Mutating a minibinder against nitrite reductase

The target is nitrite reductase from Paenibacillaceae, possibly a single domain of it: MESNTITSRIRIADLNEIDRRGARTVRIHNAEIAVFRLSDGSVRALENRCPHKGGRLSEGMICGSVVHCPLHDWKVDLSTGQVQEPDTGCVTTYPTEIDSESGAVYIVI

The starting binder is: DAELEALYNAIMEQAEYGGNPGSRRFKRALRFAERMERRLRRRDPKSRYYRRFRRLYRRLERRYRRELQ

Predicted starting complex, target first:
Amino acid sequence: MESNTITSRIRIADLNEIDRRGARTVRIHNAEIAVFRLSDGSVRALENRCPHKGGRLSEGMICGSVVHCPLHDWKVDLSTGQVQEPDTGCVTTYPTEIDSESGAVYIVI
Amino acid sequence: DAELEALYNAIMEQAEYGGNPGSRRFKRALRFAERMERRLRRRDPKSRYYRRFRRLYRRLERRYRRELQ
């Protein structure tokens, strides 16, 4: 049985490189991932594609715990990847880790 | 409408925090303000939110144009 459970921690940024209520993008393997920094300093990583029409979520507007897609204003929950009602769908989320001492941000894939 | 209020405040904060109208944060705020003004103009032109987003968009657009000229 081939293991898809092998994971790695990939350093993608320093925390201070991601403005609060801002985002940046990274490409890991074949995935484009949007990395958001929320107002409380926490980081969330999501597939950078809205399930509706593929809007780039990194270009969206962070509003509390959601991001508004720039194309049709669909709201995606930054913790769960779920699209909020009345719309439907989801995007892949990725675990993140922050080294509090160095400020390094990692994505676990 | 709590959703529109939250979005309005987020746009205002992005524009304010971005400082320089040439910044990425400011341009994002300007883009969203424009989209909301156009959407509300079509769907609900008599609402106070249309008027609020229109004023916001015009204010940000003027700042952007002055900074680049």
């Amino acid at each position: 049985m081939e293991s898809n459970t092998i994971t790695s921690r990939i350093r993608i940024a320093d925390l201070n490189e991601i403005d609060r209520r801002g985002a940046r993008t990274v490409r890991i393997h074949n995935a484009e991932i949007a990395v958001f920094r929320l107002s409380d300093g926490s980081v969330r990583a999501l597939e950078n594609r809205c399930p509706h029409k593929g809007g780039r979520l990194s270009e969206g507007m962070i509003c509390g715990s959601v991001v508004h897609c720039p194309l049709h204003d669909w709201k995606v929950d930054l913790s769960t990847g779920q699209v909020q009602e009345p719309d439907t769908g989801c995007v892949t989320t990725y675990p993140t880790e922050i080294d509090s001492e160095s400020g390094a941000v990692y994505i676990v894939i | 409408d709590a959703e529109l209020e939250a979005l309005y405040n987020a746009i205002m904060e992005q524009a304010e925090y971005g400082g320089n109208p040439g910044s990425r944060r400011f341009k994002r705020a300007l883009r969203f303000a424009e989209r909301m003004e156009r959407r509300l103009r079509r769907r609900d032109p008599k609402s106070r939110y249309y008027r609020r987003f229109r004023r916001l968009y015009r204010r940000l657009e003027r700042r952007y144009r002055r900074e680049l000229q």

All structures and effects on binding here are computed predictions, not measurements.

Under p.Arg28His and p.Arg35Glu, predicted affinity for the target goes down. In the starting binder's second helix, Arg28 hydrogen bonds to the backbone of target Gly60 and lies against Met61, while binder Arg35 bonds to the backbone of target Pro70. The mutant cannot be placed reliably. Shorter histidine and acidic glutamate may both be poor substitutes in those bonds, but their effects can't be separated.

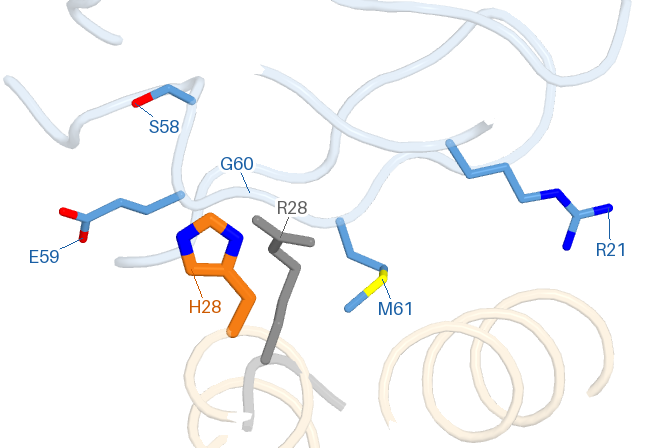
The p.Arg28His site by target Gly60 and Met61, with the old side chain gray, the new one orange and target residues blue. These views use one predicted model apiece and draw its polar contacts as dashes; the discussion ignores those that don't recur across predictions.

Should the binder carry p.Tyr17Phe and p.Arg25Lys, its affinity is expected to hold steady. Binder Tyr17 only grazes target Arg20, and Phe17 makes no lasting contact. Lys25 keeps the salt bridge to target Asp19, suggesting that either positive side chain serves. The starting binder remains the best design so far.

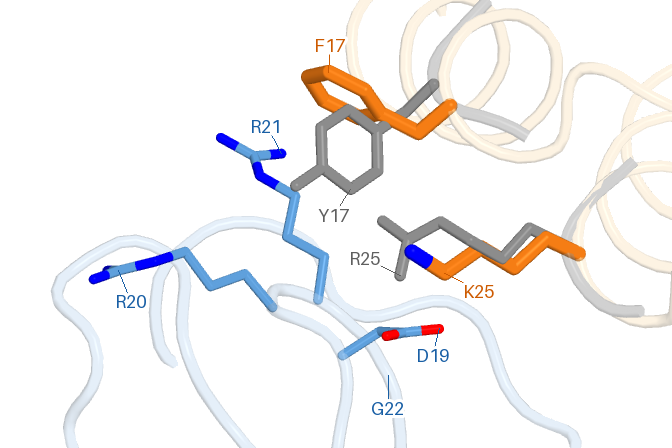
The p.Arg25Lys and p.Tyr17Phe sites near target Asp19 and Arg20.

If p.Ala6Tyr were made, modelled binding would probably be compromised. Ala6, in the binder's first helix, just brushes target Cys63. A bulky ring may not fit there, though the mutant's placement is too uncertain to tell.

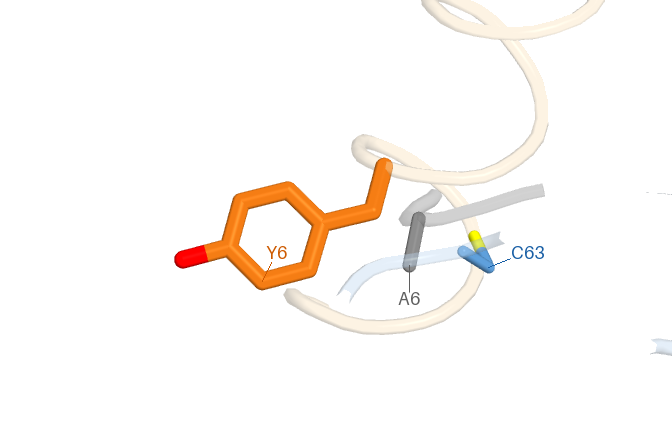
The p.Ala6Tyr site beside target Cys63.

For p.Arg35Met, the prediction flags a possible affinity gain. Binder position 35 trades its hydrogen bond to the backbone of target Pro70 for packing against Pro70 and Asp73, and binder Arg24 gains a bond to the backbone of target Ala23. A flexible nonpolar side chain plausibly suits the proline ring. This becomes the best design so far.

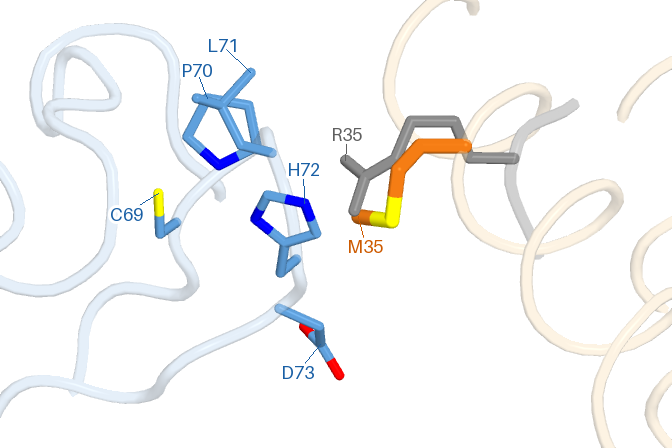
The p.Arg35Met site with target Pro70, His72 and Asp73.

With p.Leu7Phe, p.Ala10Val and p.Gln14Glu, computed affinity rises sharply. All three first-helix positions keep touching target Met61. Phe7 also retains target His68, and both Phe7 and Val10 now reach target Cys63. Glu14 forms a salt bridge with target Arg21, where glutamine bonded to the backbone. Elsewhere, binder Arg24 loses its new bond and Arg25 loses some packing against target Asp19. Fuller nonpolar coverage and the added charge pair probably outweigh those losses, though no single mutation can take the credit. All three are carried forward with Met35.

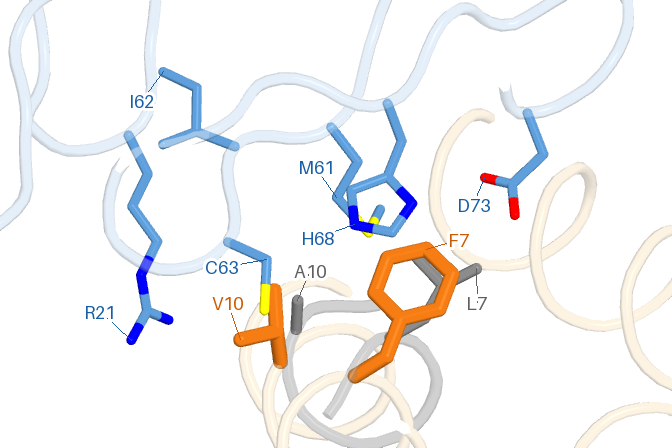
The p.Leu7Phe and p.Ala10Val sites facing target Met61, Cys63 and His68.

Under p.Phe7Trp, p.Val10Gln and p.Glu14Leu, predicted affinity goes far down, and no dependable binding arrangement emerges. Tryptophan may crowd target Met61, Cys63 and His68, glutamine brings a polar amide to a nonpolar contact, and leucine cannot pair with the charge of target Arg21. Any of these could be responsible.

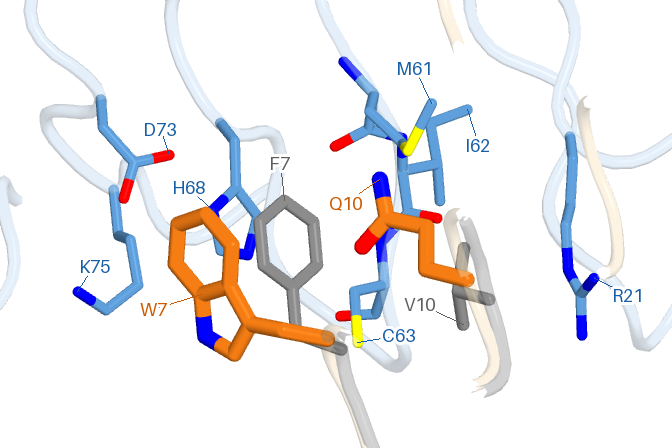
The p.Phe7Trp and p.Val10Gln side chains laid onto the earlier design's pose, near target Met61, Cys63 and His68.

Should the binder carry p.Arg28Ala and p.Phe32Leu, its affinity is expected to fall steeply. In the best design so far, Arg28 rests on target Gly60 and Met61, while binder Phe32 spans both of those plus His68, Cys69 and Pro70. The mutant has no trustworthy placement, but both replacements are smaller and presumably leave part of that surface uncovered.

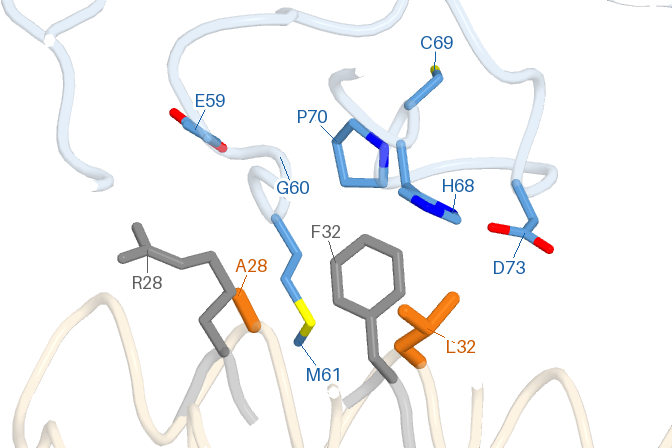
The p.Phe32Leu and p.Arg28Ala sites over target Gly60, Met61 and Pro70.

If p.Glu3Tyr, p.Glu13Pro and p.Arg31Trp were made, modelled binding would probably be badly compromised. Binder Glu3 and Glu13 form salt bridges with target Lys75 and Arg21 respectively, and binder Arg31 leans on target Pro70. The new contacts are uncertain. Two charge pairs necessarily go, proline tends to break helices, and tryptophan adds bulk, so there are several candidate causes.

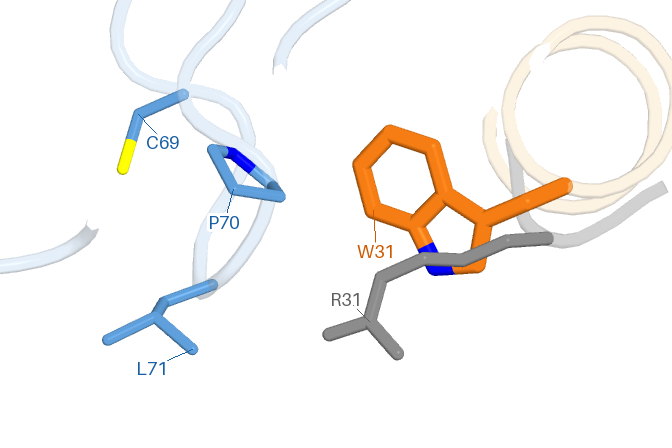
The p.Arg31Trp site beside target Cys69, Pro70 and Leu71.

For p.Arg25Thr, the prediction flags a possible affinity loss. Binder Arg25 pairs with target Asp19 and hydrogen bonds to the backbone of Arg20, whereas threonine holds no stable contact. Binder Glu14 also loses its packing against target Arg21. Since lysine was tolerated earlier, this position seems to need length and positive charge.

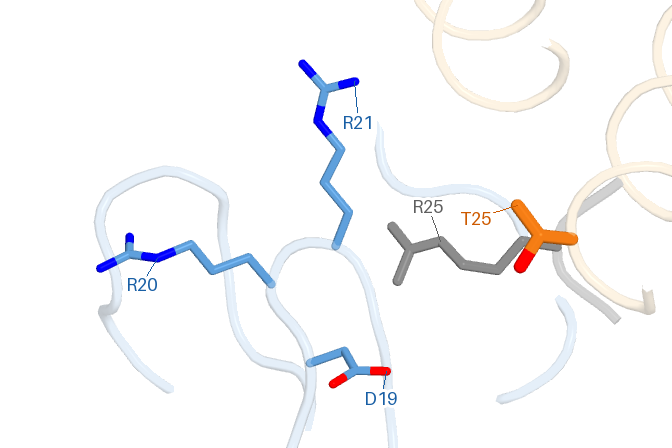
The p.Arg25Thr site with target Asp19, Arg20 and Arg21.

With p.Phe7Tyr, computed affinity falls sharply. Binder Tyr7 touches and hydrogen bonds to target His68 and Asp73, but gives up the contacts phenylalanine made with Met61 and Cys63. The hydroxyl appears to draw the ring toward polar partners, and the new bonds seemingly do not repay the lost nonpolar packing.

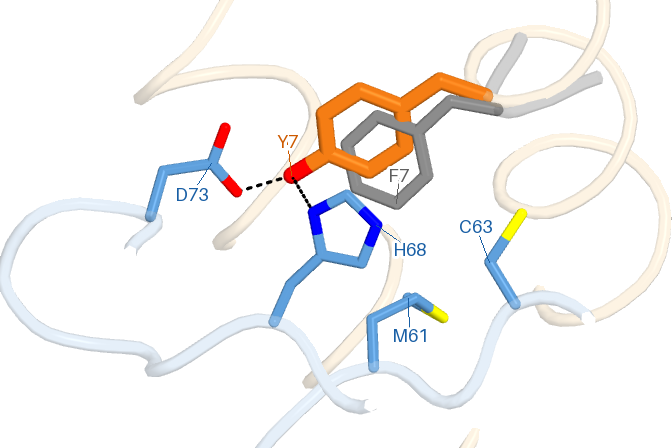
The p.Phe7Tyr site among target Met61, Cys63, His68 and Asp73.

Under p.Glu3Ala, p.Phe7Gly and p.Tyr8His, predicted affinity goes down a long way, leaving the complex poorly defined. The binder loses the acid that pairs with target Lys75 and the ring that covers Met61, Cys63 and His68. Binder Tyr8 has no consistent target contact, making it a less likely culprit, though this mutant can't clear it.

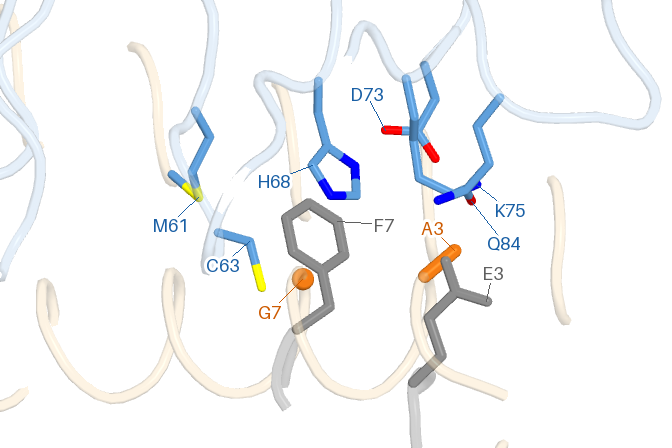
The p.Phe7Gly and p.Glu3Ala sites overlaid on the earlier design's pose, near target Met61, His68 and Lys75.

Should the binder carry p.Phe32Trp, its affinity is expected to fall heavily. Binder Phe32 sits between target Gly60 and Met61 and the stretch from His68 to Pro70. With tryptophan there is no convincing docked position, which suggests that the space is too snug for a double ring.

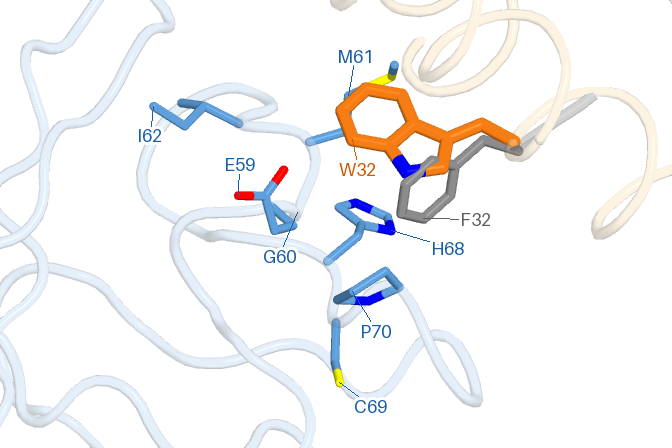
The p.Phe32Trp side chain superimposed on the earlier design's pose, by target Gly60, Met61, His68 and Pro70.

If p.Phe7Glu, p.Arg28Val and p.Phe32Met were made, modelled binding would probably be severely weakened. All three original binder residues touch target Met61, and where their replacements would sit is unresolved. Removing both rings and putting a charge against nonpolar surface likely dismantles the center of the interface.

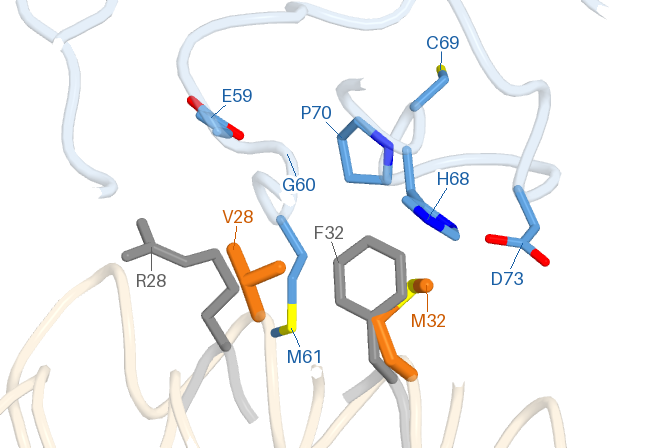
The p.Phe32Met and p.Arg28Val sites near target Gly60, Met61 and Pro70.

For p.Val10Asp with p.Arg31Phe, the prediction flags a possible large affinity loss. Binder Val10 nestles against target Met61 and Cys63, where burying a carboxylate should be costly. Phenylalanine could also disturb the contact binder Arg31 makes with target Pro70. The mutant's geometry is too doubtful to distinguish these explanations.

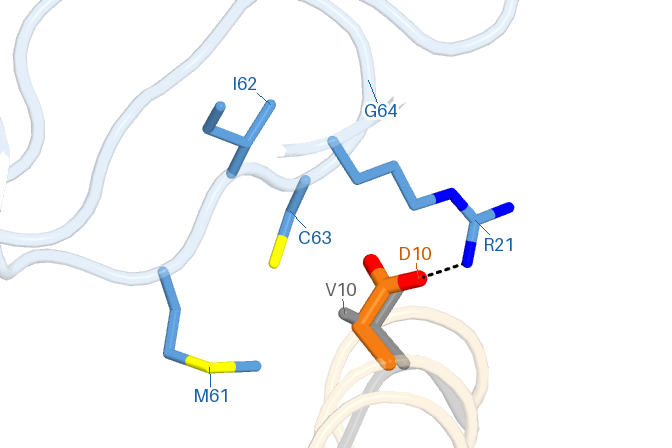
The p.Val10Asp site facing target Arg21, Met61 and Cys63.

With p.Phe7Gly alone, computed affinity falls steeply, and the binder finds no reliable seat. Glycine has no side chain to offer target Met61, Cys63 or His68, and may loosen the helix too. This mutation is therefore enough for a large predicted loss without the earlier changes at binder positions 3 and 8.

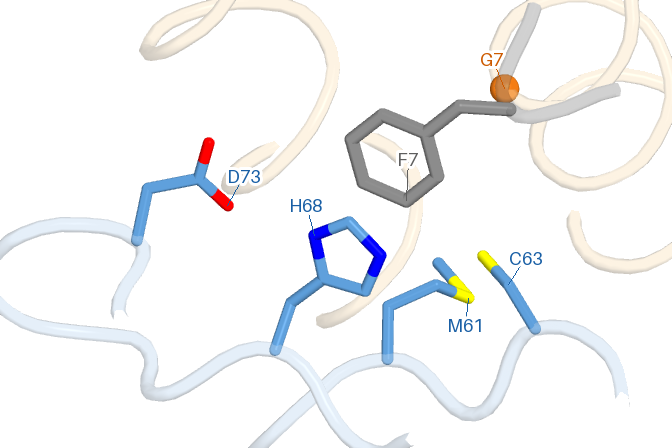
The p.Phe7Gly site opposite target Met61, Cys63 and His68.

Under p.Arg39Lys, predicted affinity goes up. Binder Lys39 keeps the salt bridge to target Asp73 but also comes near the like charge of target Lys75, so the contacts don't explain the gain. Lys39 joins Phe7, Val10, Glu14 and Met35 in the best design so far.

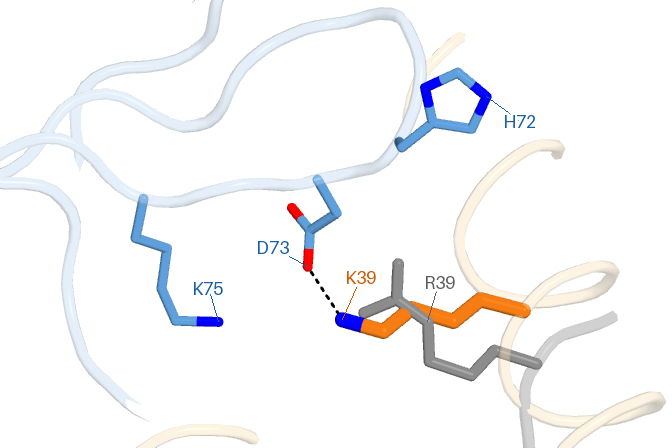
The p.Arg39Lys site with target His72, Asp73 and Lys75.

Should the binder carry p.Asp1Asn and p.Gly18Ala, its affinity is expected to rise. Neither position has a persistent target contact before or after. Alanine may steady the first helix better than glycine, but that is a guess, and the terminal asparagine could matter too. Both mutations are kept.

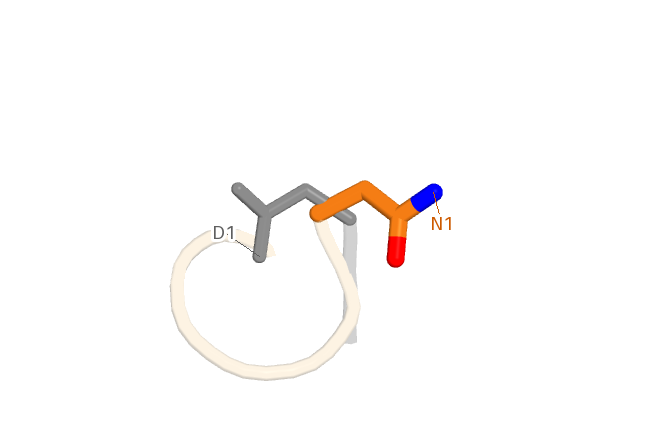
The p.Asp1Asn site, with no target residue close enough to draw.

That mutant is the best design overall, predicted to bind far better than the start. It carries p.Asp1Asn, p.Leu7Phe, p.Ala10Val, p.Gln14Glu, p.Gly18Ala, p.Arg35Met and p.Arg39Lys.

Its sequence is: NAELEAFYNVIMEEAEYAGNPGSRRFKRALRFAEMMERKLRRRDPKSRYYRRFRRLYRRLERRYRRELQ

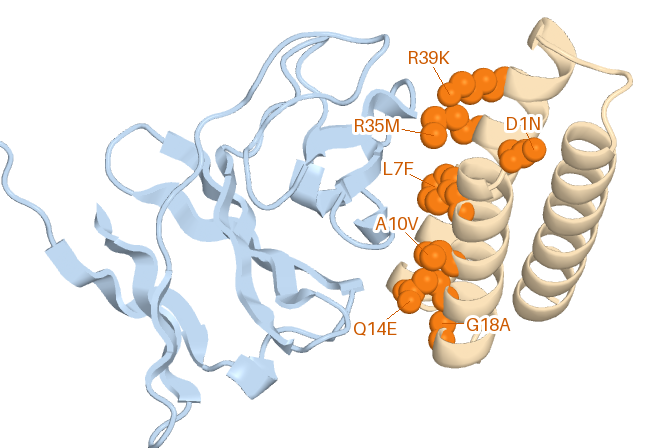
The whole final complex, with the target pale blue, the binder pale orange and side chains that differ from the start as orange spheres.

The predictions favor a binder that covers target Met61, Cys63, His68 and Pro70 with closely fitted nonpolar side chains. Phenylalanines at binder positions 7 and 32 form the center, supported by Val10, Ile11 and the long side chain of Arg28 against target Met61. At binder position 35, methionine is preferred over arginine beside target Pro70.

Around that center, they favor complementary charges: binder Glu13 and Glu14 for target Arg21, a long positive side chain at 25 for target Asp19, and lysine at 39 for target Asp73. In the final design, binder Arg31 also pairs with target Glu59, and binder Glu3 meets target Lys75 and Gln84, although neither position is mutated alone.

The clearest things to avoid on the binder are tyrosine or glycine at 7, tryptophan at 32, tyrosine at 6 and a short neutral residue at 25. Polar residues at 10, proline at 13 and smaller side chains at 28 or 32 also look unfavorable, but that evidence comes only from combined mutations.